Student: The target is a nonstructural protein from unclassified Microviridae.

Target sequence: MVLHGYSVFDRKALVYHAPWFAVSDGAAARSFADLATDPNTSVGRHPGDYVLFLVADWDDTAGVVVPIHPALHVVDALSLVPQRQPDFFSGTDDLTRAATNRNGKEVI

Starting binder: SSPAEERAAILEEVDRIVEEEKKNPKAGRQAVMGARQVVADPDSTPEERERARKAIRKIVEDPDYGRRQALYNEQQANQ

Computed backbone of the complex, before any changes:
């Protein structure tokens, strides 16, 4: 079984936080999203400054930490912050017209 | 006591720290690090390694573990 080591990178300070392990990118991203949506955390107050990276794998059968260099980008904190504002009508704008562009290159 | 009994006592202490992790992120980190040492120790038995692996999995599969670790690590970085 393999666990994955994740680190939050601070783009302003140019430093990686201490890592933690999770079973998948999705699990790590969920934990990161909890910070990104919490105004009491630095990630939540400044999501544009923080990025989640995969920095190591750990094989718990062999007992070996395998560093991943360069670190692999997982997700930006800004991508995990709700971007919708409450509005008083639904179905307008971003829901009704967004997906009609079939070029596949645009990511909102 | 024998070396085997000493390793068993270490693993029991790790299990005790694992139970505390749910209340204290620092204890959780220490428990994971201790269990990793057992997994990596060439003198550990297969049974000791498996017990240590299960302890690590139990900790990291807790839905709140990653959030608590990430928050703690942010706080340490921002001192």
């Amino acid at each position: 079984m393999v666990l994955h080591g994740y680190s939050v990178f601070d783009r302003k300070a140019l430093v990686y936080h201490a890592p933690w392990f999770a079973v998948s990118d999705g699990a790590a991203a969920r934990s990161f999203a909890d910070l990104a949506t919490d105004p009491n955390t630095s990630v939540g107050r400044h999501p544009g400054d923080y990025v989640l990276f995969l920095v190591a794998d750990w094989d718990d059968t062999a007992g070996v930490v395998v560093p991943i260099h360069p670190a692999l980008h997982v997700v930006d904190a800004l991508s995990l912050v709700p971007q919708r504002q409450p509005d008083f009508f639904s179905g307008t704008d971003d829901l009704t017209r967004a997906a009609t562009n079939r070029n596949g290159k645009e990511v909102i | 006591s024998s070396p085997a009994e000493e390793r068993a006592a270490i693993l029991e202490e790790v299990d005790r720290i694992v139970e505390e992790e749910k209340k204290n992120p620092k204890a959780g980190r220490q428990a994971v690090m201790g269990a990793r040492q057992v997994v990596a120790d060439p003198d550990s038995t297969p049974e000791e390694r498996e017990r240590a692996r299960k302890a690590i999995r139990k900790i990291v599969e807790d839905p709140d573990y990653g959030r608590r670790q990430a928050l703690y690590n942010e706080q340490q970085a921002n001192q």

All structures and binding effects here are computed predictions, not experimental measurements.

What does E74L do in the first round?

Tutor: It is predicted to bind worse, so the starting design stays. Binder E74 lies against target H17, T41 and S42 and hydrogen-bonds to the backbone of S42 and V43. A leucine side chain cannot make those bonds, a plausible cost, though this variant cannot be placed reliably on the target.

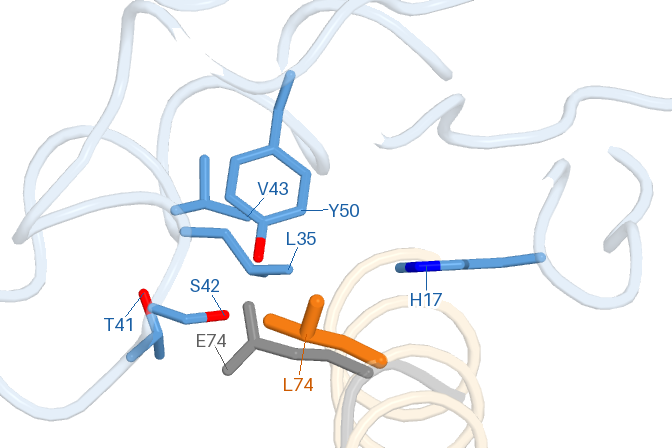
E74L is shown near target H17, T41, S42 and V43, with the old side chain gray, the new one orange and target residues blue. Here and below, any dashes link polar atoms that lie close in one sampled model; the discussion ignores those that don't recur across predictions.

Student: What about E6R, in the binder's first helix?

Tutor: That change is expected to help, and it becomes the running best. Neither residue keeps a steady contact with the target, so the contacts don't explain the gain.

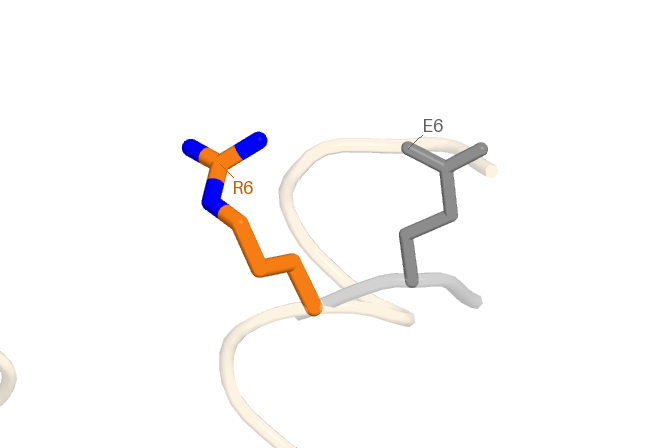
E6R is shown with no target residue close enough to draw.

Student: And E74L again, now on top of E6R?

Tutor: Predicted affinity is lower than for the running best. Leucine rests against target H17, V43 and Y50, and binder N78 gains a hydrogen bond to target S42. However, the glutamate's backbone bonds disappear, and binder L71 leaves target T41. The new contacts apparently cannot replace that polar anchor.

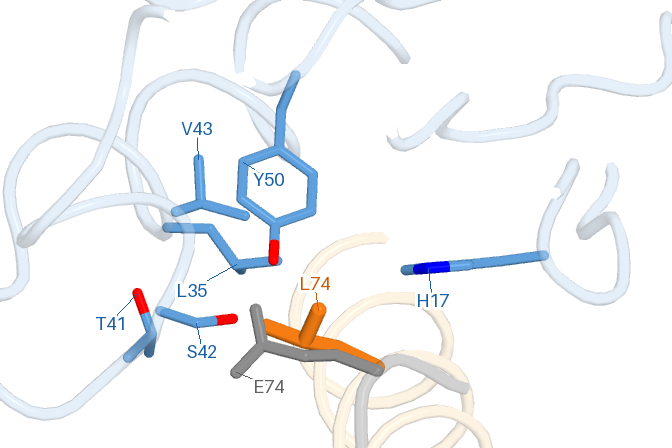
E74L is shown among target H17, S42, V43 and Y50.

Student: How does V39K, in helix 2, fare?

Tutor: It is a far poorer predicted binder. Binder V39 sits against target D60, so lysine might seem to offer a salt bridge, but no dependable bound arrangement emerges. Perhaps a long, charged side chain cannot fit where the compact valine does.

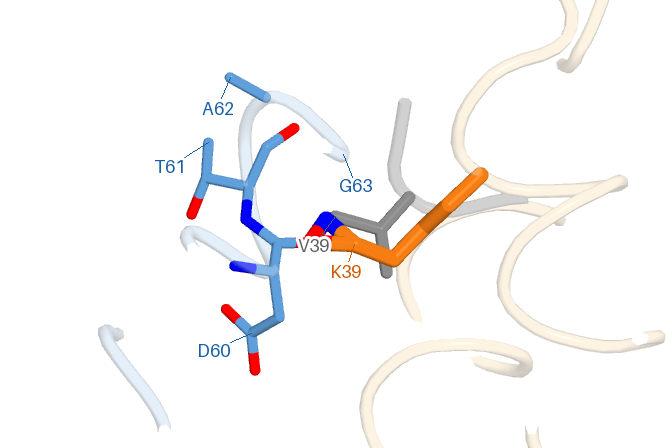
V39K is shown beside target D60, T61, A62 and G63.

Student: What happens with Q69I, in helix 4?

Tutor: The calculation strongly disfavors it. Binder Q69 lies against target W20, while the isoleucine variant's placement is uncertain. Isoleucine branches close to the backbone and may be unable to follow the tryptophan ring as flexible glutamine can.

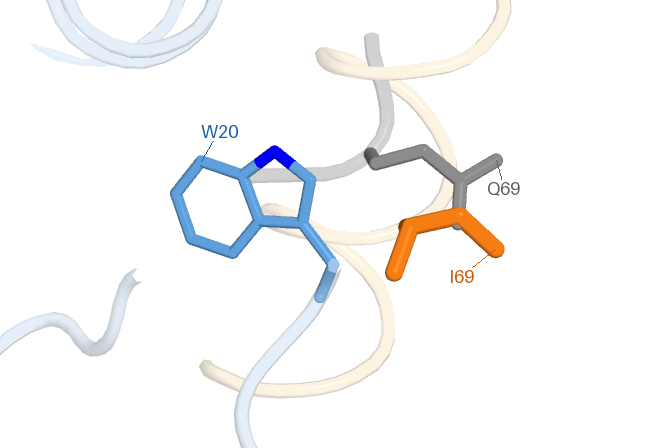
Q69I is shown next to target W20.

Student: And A40L, back in helix 2?

Tutor: It is expected to hurt. Both alanine and leucine touch target G63, so the extra bulk finds no new partner. It may simply crowd that target loop.

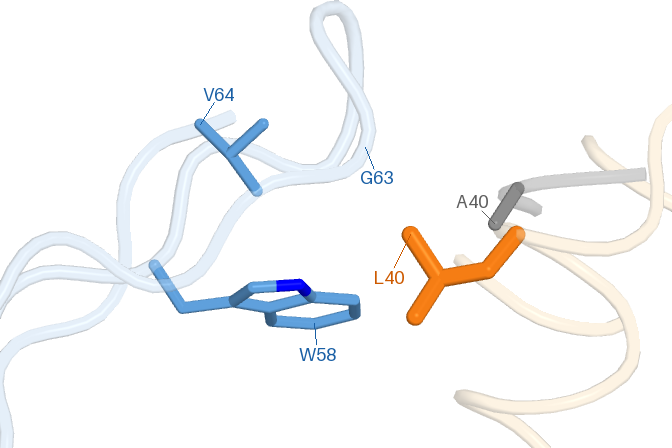
A40L is shown with target W58, G63 and V64.

Student: What does A77T do in helix 4?

Tutor: It is predicted to bind far worse. Binder A77 meets H17 in a target loop, and the threonine variant has no trustworthy bound structure. Threonine is larger and less suited to helices than alanine, and either could matter here.

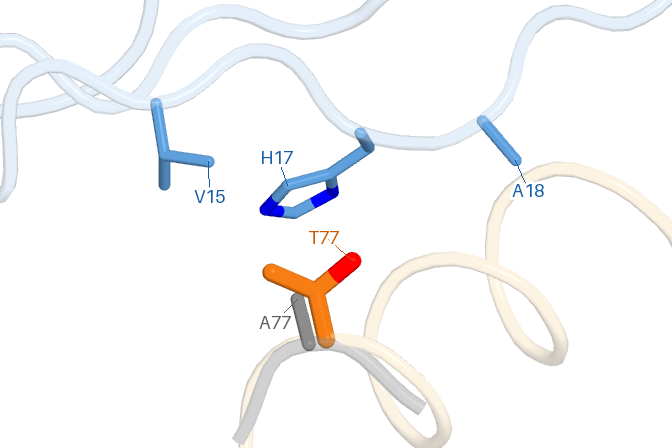
A77T is shown near target V15, H17 and A18.

Student: How about V60Y, in helix 3?

Tutor: The calculation disfavors it. Tyrosine keeps valine's contact with target L3 and also reaches F21. Binder R36 gains a salt bridge to target D60 and binder I56 meets target M1, while binder A40 loses target G63. The large ring may shift the binder into a poorer fit despite the added contacts.

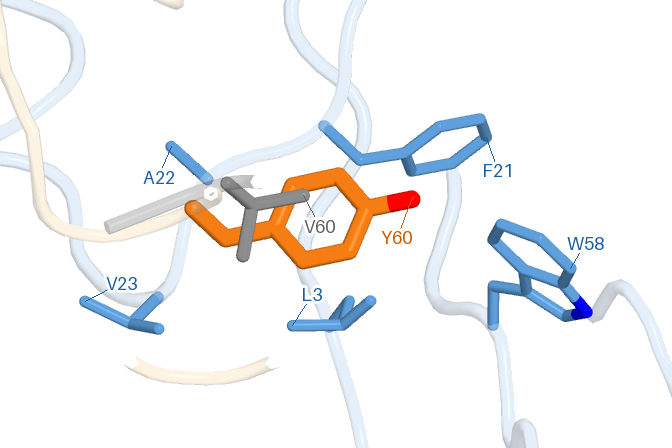
V60Y is shown with target L3, F21, V23 and W58.

Student: And its neighbor, with E61Y?

Tutor: Predicted affinity is much lower. Binder E61 only grazes target V23, and the tyrosine variant cannot be positioned with confidence. So faint a contact doesn't explain so large a loss.

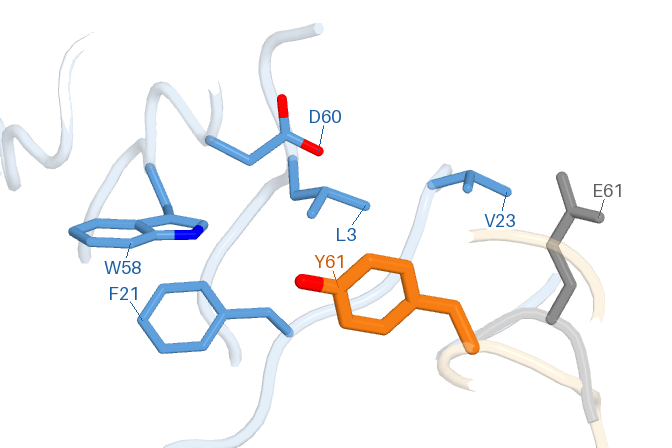
E61Y is shown near target L3, F21 and V23.

Student: What comes of R36M, in helix 2?

Tutor: It is predicted to bind far better, making E6R+R36M the running best. Arginine leans on target W58, and methionine keeps that contact while adding target F21. Its flexible, nonpolar side chain probably suits these aromatic strand residues better than one with a charged tip.

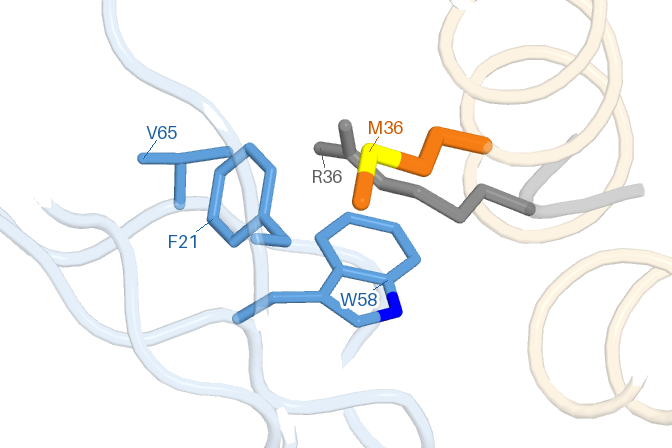
R36M is shown beside target F21, W58 and V65.

Student: What about K54Q, in helix 3?

Tutor: Predicted affinity is about the same, so the change is not kept. Neither side chain steadily touches the target, which fits a position with little role in the interface.

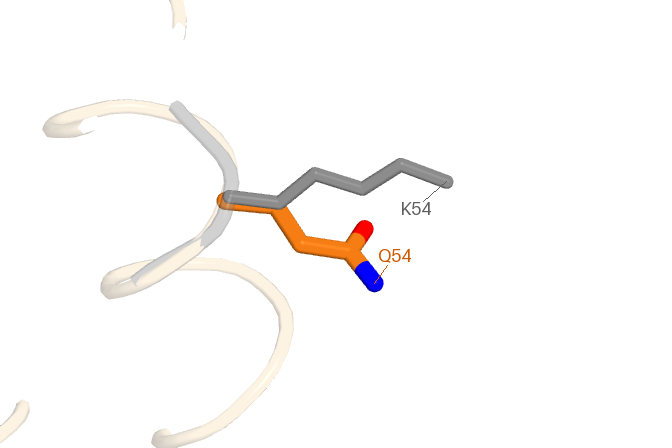
K54Q is shown with no target residue near enough to appear.

Student: How does A70F, in helix 4, turn out?

Tutor: It is a poorer predicted binder. Alanine nestles against target W20 and L35, whereas phenylalanine leaves W20 and touches V8, H17, L35 and V43. Binder R67 loses target D34, its backbone hydrogen bond to target S31 passes to binder P63, and binder E74 loses target T41. The ring seems to displace its neighbors to make room.

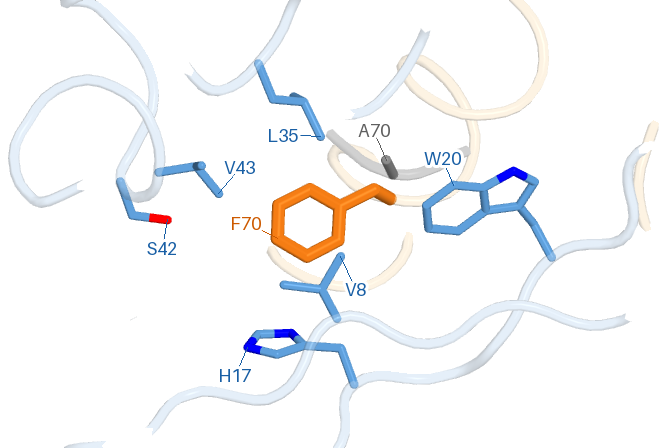
A70F is shown among target V8, H17, W20, L35 and V43.

Student: And L71T, one position along?

Tutor: The calculation has no real preference, so leucine stays. Binder L71 rests on target T41, while threonine only brushes target L35 and T41. That leucine contact appears to contribute little.

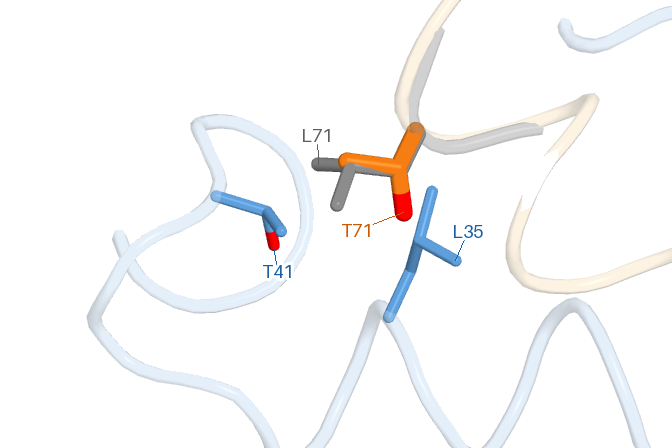
L71T is shown with target L35 and T41.

Student: What does the round with E74D show?

Tutor: It is predicted to bind about equally well, and the running best keeps glutamate. Aspartate loses target H17 but still touches T41 and S42 and hydrogen-bonds to the backbone of S42 and V43. Set beside E74L, this suggests that a carboxylate bonding to that loop matters more than side-chain length.

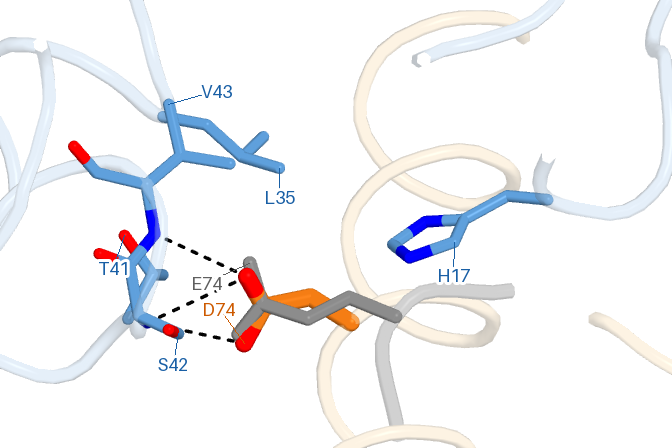
E74D is shown near target H17, T41, S42 and V43.

Student: What about G28E, in helix 2?

Tutor: The calculation favors it, and it joins the running best. Neither residue has a lasting target contact, so the interface offers no explanation. Glutamate may stabilize the helix better than glycine, but that is conjecture.

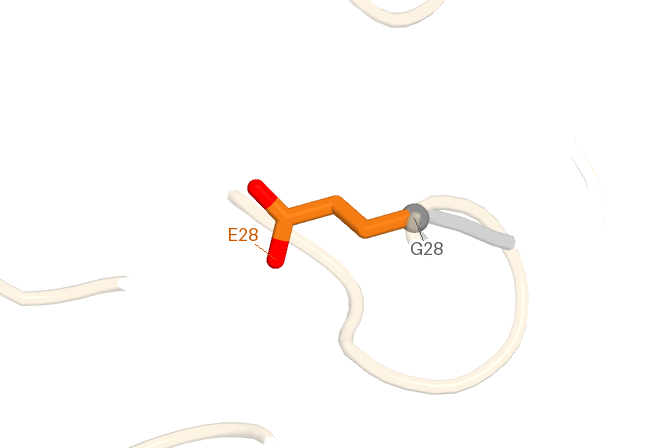
G28E is shown with no target residue within drawing range.

Student: And M36S?

Tutor: It is expected to hurt greatly, so methionine stays. Serine still touches target W58 but loses F21. Binder V32 picks up target F21, among other shifts, apparently without compensating. As with arginine, missing F21 from position 36 goes with lower predicted affinity, suggesting that nonpolar reach matters here.

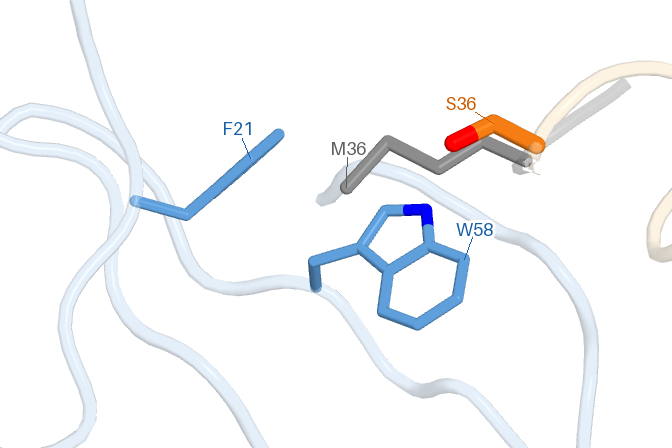
M36S is shown beside target F21 and W58.

Student: Which design is best overall?

Tutor: It is E6R+G28E+R36M, a far better predicted binder than the start, with a confidently modelled interface.

Its sequence: SSPAERRAAILEEVDRIVEEEKKNPKAERQAVMGAMQVVADPDSTPEERERARKAIRKIVEDPDYGRRQALYNEQQANQ

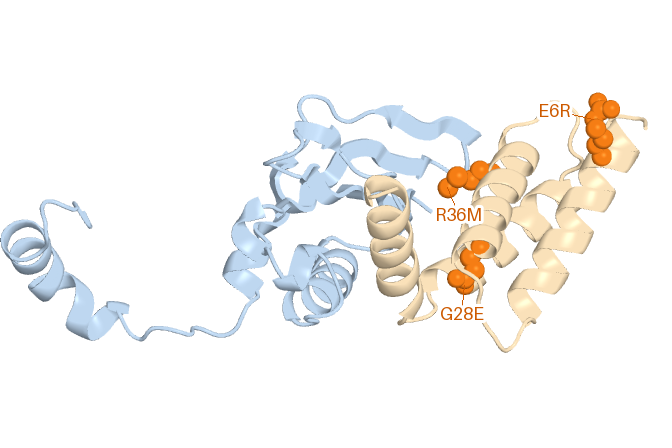
The final complex is shown with the target pale blue, the binder pale orange and the side chains changed by E6R+G28E+R36M as orange spheres.

Student: So what does this target want from a binder?

Tutor: The predictions favor a long, nonpolar side chain such as methionine at binder position 36, spanning target F21 and W58. At binder position 74, they favor glutamate or aspartate, bonding to the backbone of target S42 and V43.

Around these anchors, they favor compact binder residues: V39 by target W58 and D60, A40 by target G63, V60 by target L3, A70 by target W20 and L35, and A77 by target H17. The bulkier replacement tried at each is expected to hurt, even when it adds contacts. Binder Q69 is preferred to isoleucine against target W20, and binder E61 to tyrosine.

Away from the interface, binder R6 and E28 are favored for uncertain reasons, while K54Q and the interface change L71T make little difference. The calculations argue against crowding the compact positions, shrinking position 36 to serine, or trading the carboxylate at 74 for leucine.